# Fitting a minibinder to a Prevotella Fic protein

How do you grip a surface made largely of flexible, water-loving side chains? This site on a Fic family protein from Prevotella is rich in lysine and arginine, and a binder must compensate for the water it strips from them.

Target sequence: MMPTSNHQQKEVLTALLTGERHIQKLMNVCGYKDRDSFRKSVLNVMIEKEWVTMTLPDKPKSKSQRYVITEKDKKEI

Starting binder, 93 residues: SIDAIIKTANNMMSRVVKKLPKKAKADSEDAKLLTKMVKEYLLALAAKSPIPATPEGALKVMDDVLQSTKDPKQKKRFDNLLNAYILEIDDQQ

Folding the sequences together gives this model.
């Protein structure tokens, strides 16, 4: 069963309201277990929509990578 | 001081160890990998590398160790330990 991407996207944005987060935290709040699938199906989509940006854009798979909400995206909450 | 930085890193790693599965007791492979991670971080600090003396700086050093780990079983165990550490960092925000 695939949950709606809108619901997972809201969970990500909600988690990012309280600070920058690593991918493992975002996966945890969404109940998602496969890191590569989560990156492709949720995070990359939100980055393409400019809702979220990476703090280390040159190292997209680094465990030090954090994600931050953009100002234009606060309305999605 | 470097002693305060070391103490902070050890405290953060102790919280990670508490979240490990029961099999990660003191004499387990997970405890050995954790000890190796702390030692590599302390060596990097002593070498005055440009790594911040913060939980994020420790994560960077430990991720470098993970990426250089060739044994797939050890690499997976190390990845699991780092994921637990990441959750601890993010929960502290």
């Amino acid at each position: 069963m695939m949950p709606t991407s809108n619901h997972q996207q809201k969970e990500v944005l909600t988690a990012l309201l309280t600070g920058e987060r690593h991918i493992q935290k975002l996966m945890n709040v969404c109940g998602y277990k496969d890191r590569d699938s989560f990156r492709k199906s949720v995070l990359n989509v939100m980055i393409e929509k400019e809702w979220v940006t990476m703090t280390l854009p040159d190292k997209p798979k680094s465990k030090s990578q954090r994600y931050v909400i953009t100002e234009k995206d606060k309305k999605e909450i | 001081s470097i002693d305060a930085i070391i103490k902070t890193a050890n405290n953060m790693m102790s919280r990670v160890v508490k979240k490990l599965p029961k099999k990660a007791k003191a004499d387990s492979e997970d405890a050995k990998l954790l000890t190796k991670m702390v030692k590599e971080y302390l060596l990097a600090l002593a070498a005055k590398s440009p790594i911040p003396a913060t939980p994020e700086g420790a994560l960077k050093v430990m991720d470098d160790v993970l990426q250089s780990t060739k044994d797939p079983k050890q690499k997976k165990r190390f990845d699991n330990l780092l994921n637990a550490y990441i959750l601890e960092i993010d929960d502290q925000q």

The binder meets the site with helices 3 and 4. Each variant is made from the reference, the best design so far, and compared with it. All structures and binding effects are computed, not measured. Residues belong to the binder unless marked as the target's.

## D63->V

Problem: What is the expected binding outcome of D63->V?

Solution: Probably greatly diminished binding. In helix 3, D63 rests against target K63 and hydrogen-bonds to its backbone. Valine's side chain cannot make that bond, which may explain why the variant has no reliable pose.

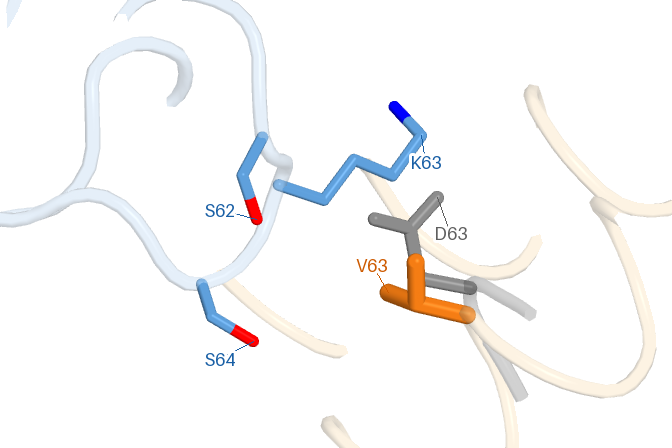
D63->V overlaid on the reference pose near target S62, K63 and S64, with the old side chain gray, the new one orange and target residues blue. Throughout, dashed lines are the polar contacts of just the one model drawn; the discussion ignores those that don't recur across predictions.

## N83->Q

Problem: Is predicted binding impaired by N83->Q?

Solution: Yes, severely. N83, in helix 4, hydrogen-bonds to target Q24 and K63. Glutamine keeps the amide but adds a carbon, and docking becomes uncertain, suggesting that reach matters here.

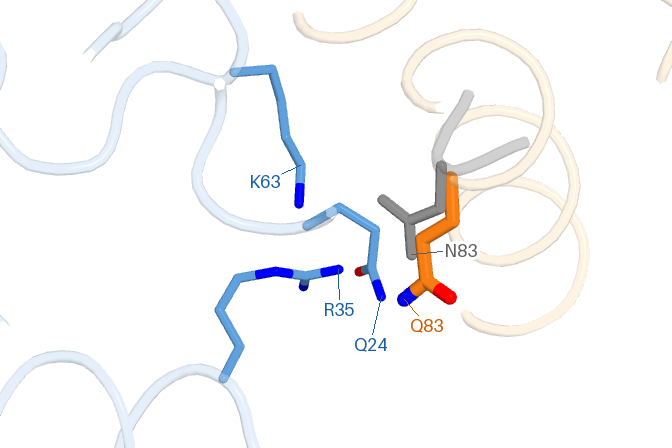
N83->Q with target Q24, R35 and K63.

## L59->D

Problem: Would L59->D be expected to mature affinity?

Solution: No, predicted affinity erodes sharply. L59, in helix 3, lies against target H22 and K63. Aspartate leaves the pose unresolved, perhaps because a short, charged group cannot replace leucine's nonpolar surface.

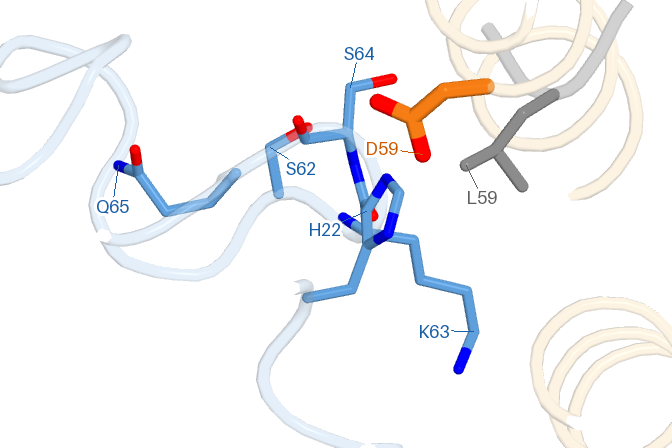
L59->D overlaid on the reference pose near target H22, K63 and S64.

## D63->Y

Problem: Does the D63->Y variant lose or gain predicted affinity?

Solution: It loses a great deal, and no convincing pose emerges. Tyrosine can form hydrogen bonds, but its bulky ring probably cannot reproduce aspartate's close approach to the backbone of target K63.

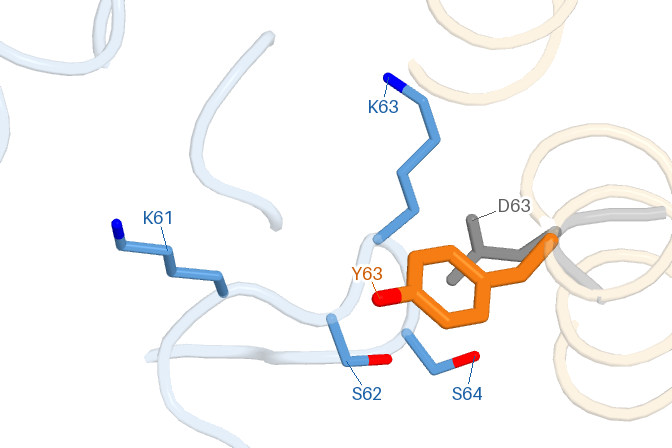
D63->Y overlaid on the reference pose near target S62, K63 and S64.

## D79->Q and I86->W

Problem: What should we expect from D79->Q with I86->W?

Solution: Much weaker predicted binding. In helix 4, D79 forms salt bridges with target R35 and K63, while I86 touches target H22 and K63. Lost charge, added bulk or both could explain the variant's uncertain placement.

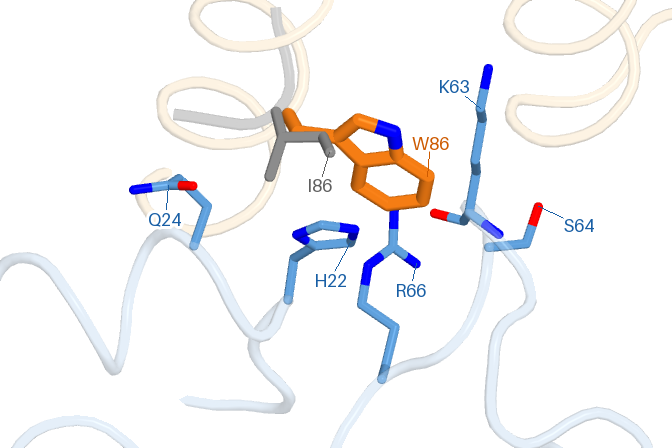
I86->W with target H22, Q24 and K63.

## D79->E

Problem: Does D79->E impair modelled binding?

Solution: Yes, badly, leaving no dependable pose. The charge is unchanged, so the salt bridges to target R35 and K63 seem to require aspartate's shorter reach.

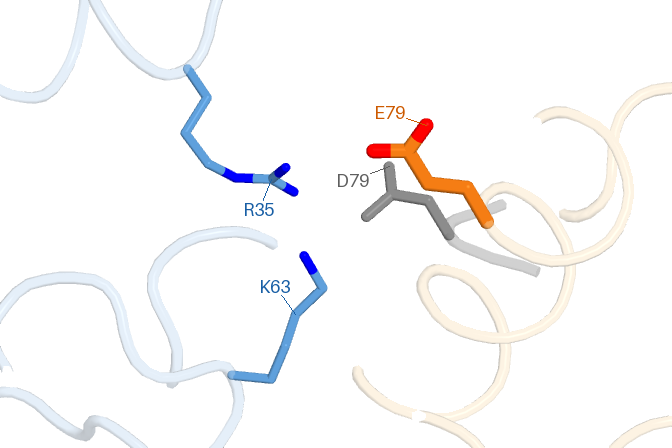
D79->E with target R35 and K63.

## L87->S and D90->S

Problem: Would L87->S with D90->S mature predicted affinity?

Solution: No, it falls steeply. On helix 4, L87 leans on target Q24, K25 and N28, while D90 hydrogen-bonds to target R21 and H22. The serines give up both bulk and charge, and either loss might unsettle the pose.

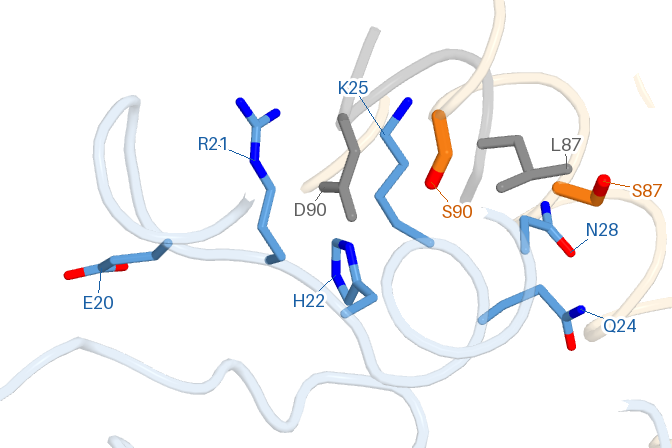
L87->S and D90->S with target R21, H22, Q24, K25 and N28.

## L59->F, N83->R and L87->E

Problem: Is predicted affinity lost or gained with L59->F, N83->R and L87->E?

Solution: It is lost, and the docking is unclear. Both leucines supplied packing, and arginine puts a positive charge where N83 bonded to target K63. Repulsion is plausible, but the mutations' effects cannot be separated.

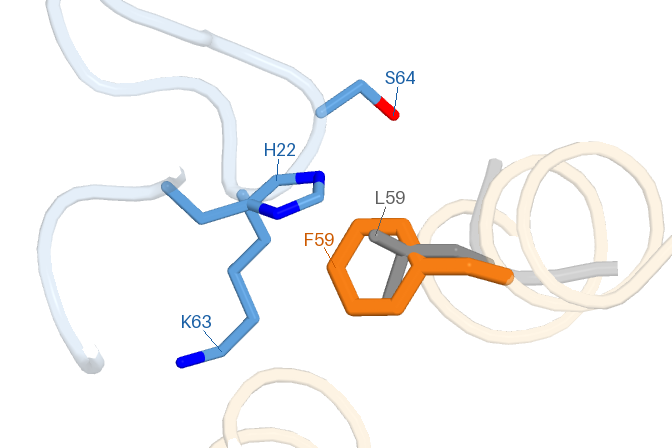
L59->F overlaid on the reference pose near target H22, K63 and S64.

## I6->L and D90->E

Problem: What is the expected outcome of I6->L with D90->E?

Solution: Probably improved binding. E90 keeps the hydrogen bonds to target H22 and trades a backbone hydrogen bond with target R21 for a salt bridge. Elsewhere, L59 loses contact with target H22, D91 its bridge to target K25, and Q93 its bond to target E20.

Glutamate's longer reach may outweigh those losses, though an indirect effect of L6, in helix 1 with no steady target contact, remains possible. Both mutations carry forward.

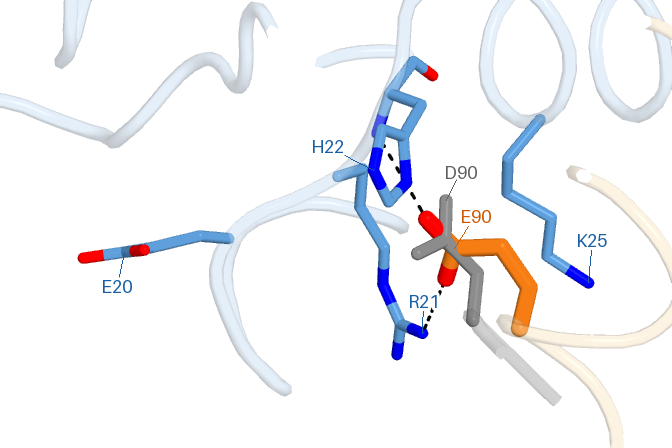
D90->E with target E20, R21, H22 and K25.

## E56->Q, K60->R and L87->D

Problem: Is computed binding impaired by E56->Q, K60->R and L87->D?

Solution: Yes, heavily, with no trustworthy pose. In helix 3, E56 only grazes target S64 and R66, and K60 sits near the like-charged target K59, a mismatch arginine would retain. Losing L87's packing against target Q24 and N28 is one possible cause.

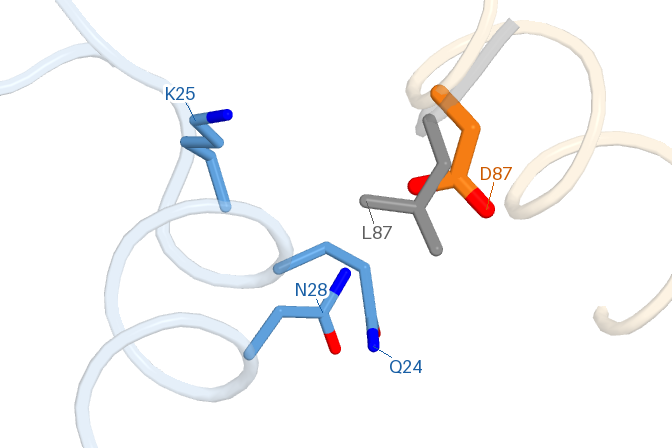
L87->D with target Q24, K25 and N28.

## D91->N

Problem: Would D91->N count as affinity-maturing in the predictions?

Solution: Yes, modelled affinity rises. The mutation removes a negative charge from helix 4, but neither D91 in the reference nor N91 steadily touches the target, so contacts do not explain the gain. This variant becomes the reference.

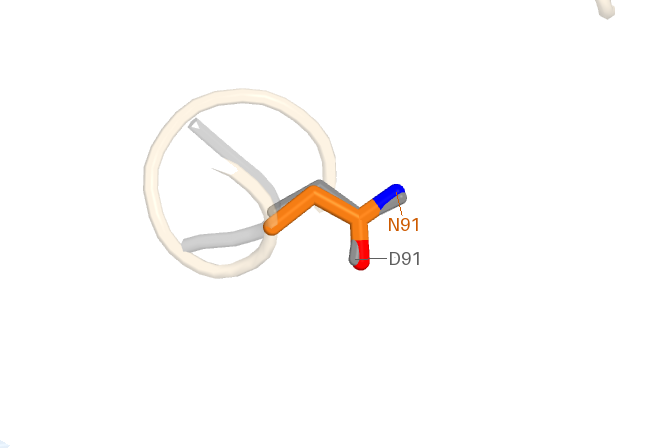
D91->N, with no target residue close enough to draw.

## E56->T, L87->Y and E90->N

Problem: Does combining E56->T, L87->Y and E90->N lower or raise predicted affinity?

Solution: It lowers it greatly. In this reference, E56 and E90 hydrogen-bond to target H22, E90 pairs with target R21, and L87 touches target Q24. Removing the acids or inserting a large ring could account for the ill-defined pose.

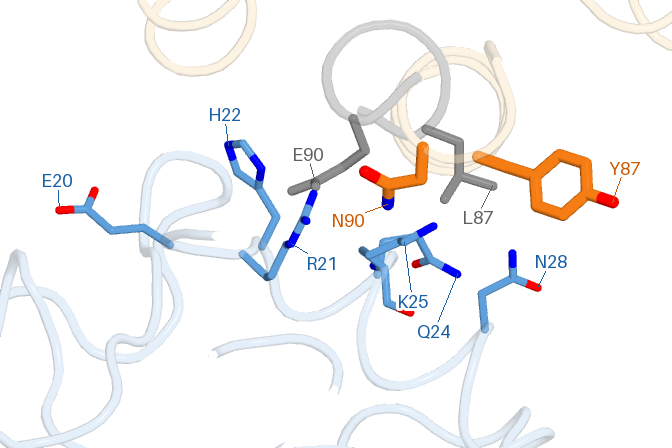
L87->Y and E90->N overlaid on the reference pose near target R21, H22 and Q24.

## N83->D and Q93->E

Problem: What binding outcome is expected from N83->D with Q93->E?

Solution: Probably stronger binding. D83 still rests on target Q24, and replaces asparagine's hydrogen bonds with salt bridges to target R35 and K63. D79 gains a backbone hydrogen bond with that lysine, while L66 loses contact with it. At the binder's tip, E93 only brushes target R21.

Adding charge without length at position 83 is an appealing explanation, although neither mutation is tested alone. Both are kept.

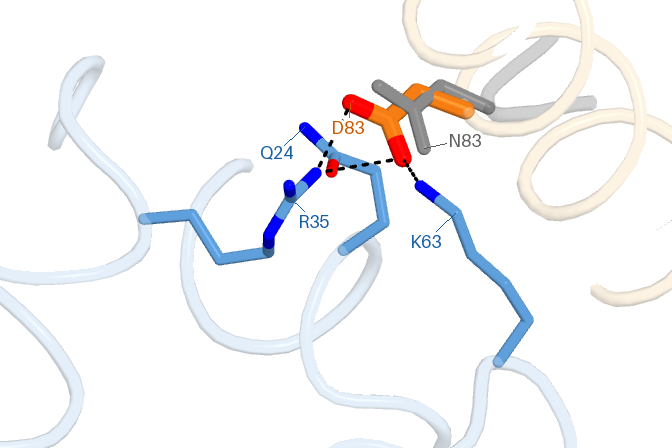
N83->D with target Q24, R35 and K63.

## D63->S and E90->H

Problem: Do D63->S and E90->H impair predicted binding?

Solution: Yes, drastically, and the binder cannot be placed reliably. Serine may fall short of the target K63 backbone that D63 holds, while a mostly neutral histidine is unlikely to replace E90's salt bridge to target R21.

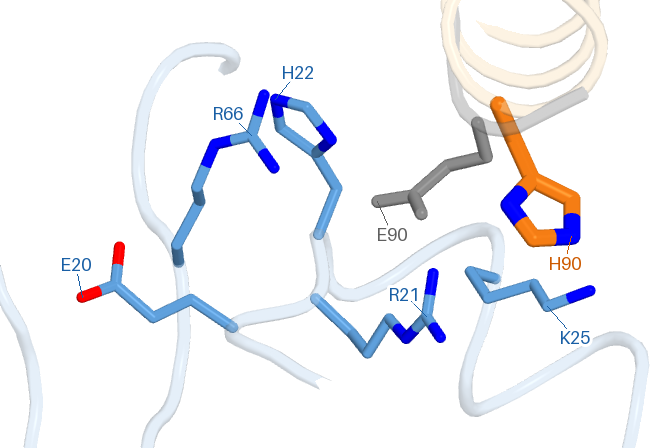
E90->H overlaid on the reference pose near target R21, H22 and K25.

## D83->E and L87->E

Problem: Would D83->E with L87->E mature modelled affinity?

Solution: No, it drops sharply, and the pose is in doubt. E83 may overshoot the position from which D83 bridges target R35 and K63, while E87 puts charge where leucine met target Q24. Extra negative charge alone seems insufficient, even on this basic surface.

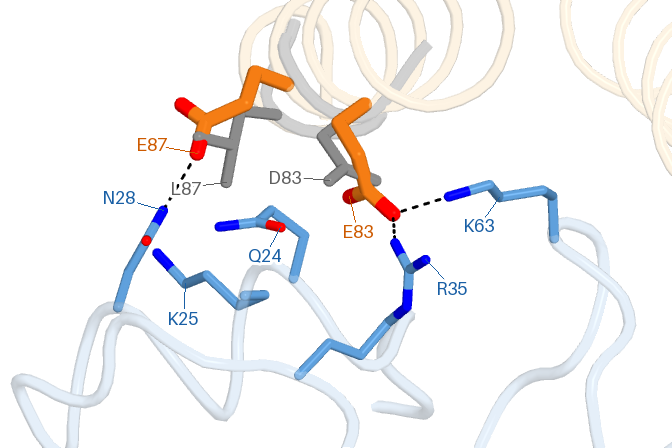
D83->E and L87->E with target Q24, N28, R35 and K63.

## T8->V, L42->M and L82->I

Problem: Does the variant with T8->V, L42->M and L82->I lose or gain predicted affinity?

Solution: It gains. In helix 4, I82 sits against target K63 as leucine did, while positions 8 and 42, in helices 1 and 2, make no lasting target contact before or after. D63 adds a hydrogen bond to target S62, and D79 loses its backbone bond with target K63.

Subtle repacking may be responsible, but the contacts single out no mutation. All three join the reference.

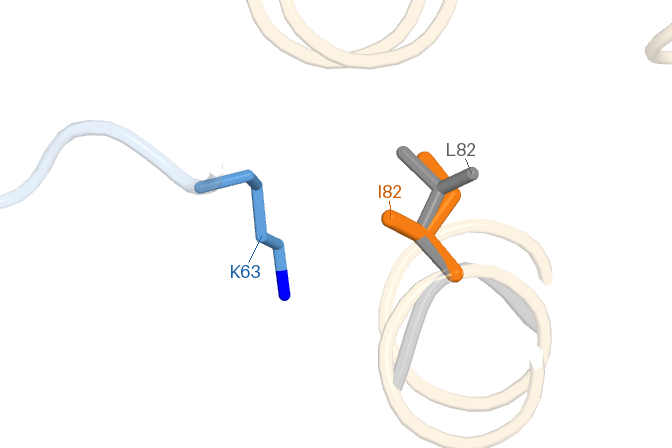
L82->I with target K63.

## L59->E

Problem: What is the expected effect of L59->E?

Solution: Probably much weaker binding. E59 hydrogen-bonds to target H22 but gives up leucine's packing against target K63. E56 loses its own bond to target H22, and E93 loses the salt bridge it makes to target R66 in the reference, although N91 gains a hydrogen bond to target K25. As with aspartate here, polar chemistry appears a poor trade for nonpolar contact.

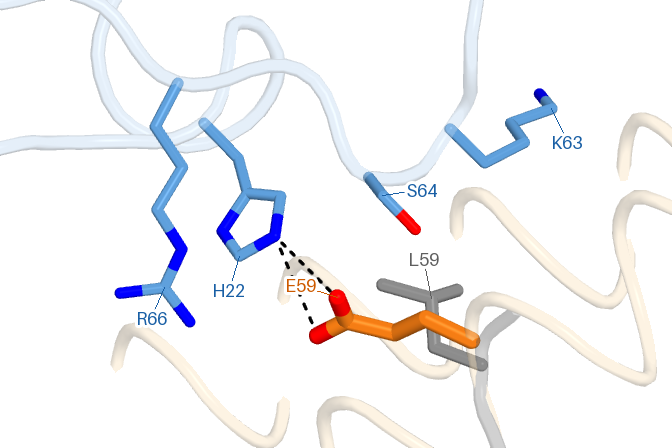
L59->E with target H22, K63, S64 and R66.

## L59->H and E90->Y

Problem: Is modelled binding impaired by L59->H with E90->Y?

Solution: Yes, greatly, and no clear docking survives. Histidine makes the surface facing target K63 more polar, and tyrosine removes the carboxylate that engages target R21 and H22. Either could be costly.

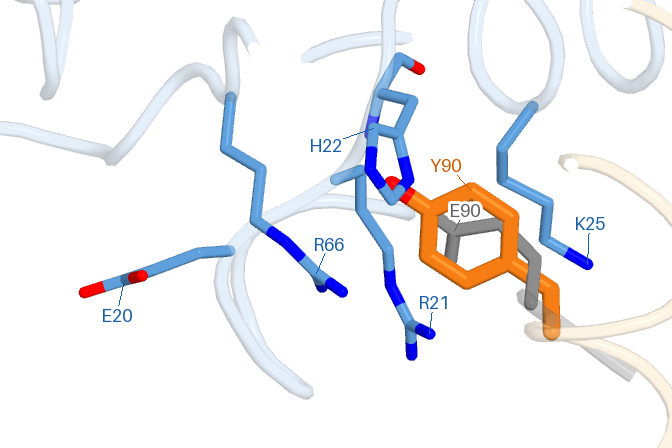
E90->Y overlaid on the reference pose near target R21, H22 and K25.

## L87->Y and E93->L

Problem: Would L87->Y with E93->L be predicted to mature affinity?

Solution: No, computed affinity erodes severely. Tyrosine may crowd the spot where L87 meets target Q24 and N28, and L93 cannot form a salt bridge with target R66. With the pose uncertain, both explanations stay open.

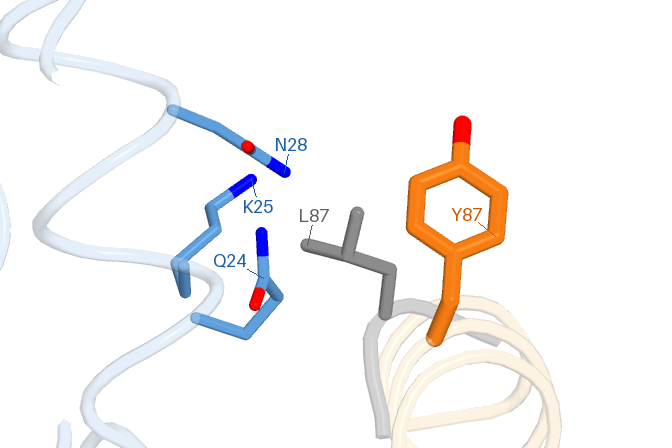
L87->Y with target Q24, K25 and N28.

## What this target wants

The best design is the one completed by T8->V, L42->M and L82->I, which also carries I6->L, N83->D, D90->E, D91->N and Q93->E. It has a confidently modelled interface and is predicted to bind far better than the start.

Final sequence: SIDAILKVANNMMSRVVKKLPKKAKADSEDAKLLTKMVKEYMLALAAKSPIPATPEGALKVMDDVLQSTKDPKQKKRFDNLIDAYILEIENQE

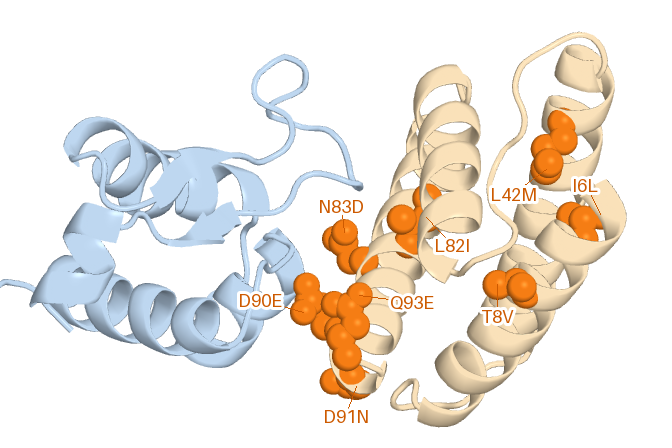
The final complex, with the target pale blue, the binder pale orange and side chains that differ from the start as orange spheres.

The predictions favor a binder that surrounds target K63. Nonpolar L59, L66, I82 and I86 lie against that lysine, D63 holds its backbone, and the short acids D79 and D83 pair with both it and target R35. At position 90 they appear to favor the longer glutamate, which engages target R21 and H22. L87 covers target Q24 and N28, while E56 and E93 pair with target R66.

They disfavor acids at position 59, valine or tyrosine at 63, and longer side chains at 79 or 83. Every replacement of L87 or E90 also fares worse, though always alongside other mutations. Overall, the modelled site rewards acids of the appropriate length, set around intact nonpolar packing.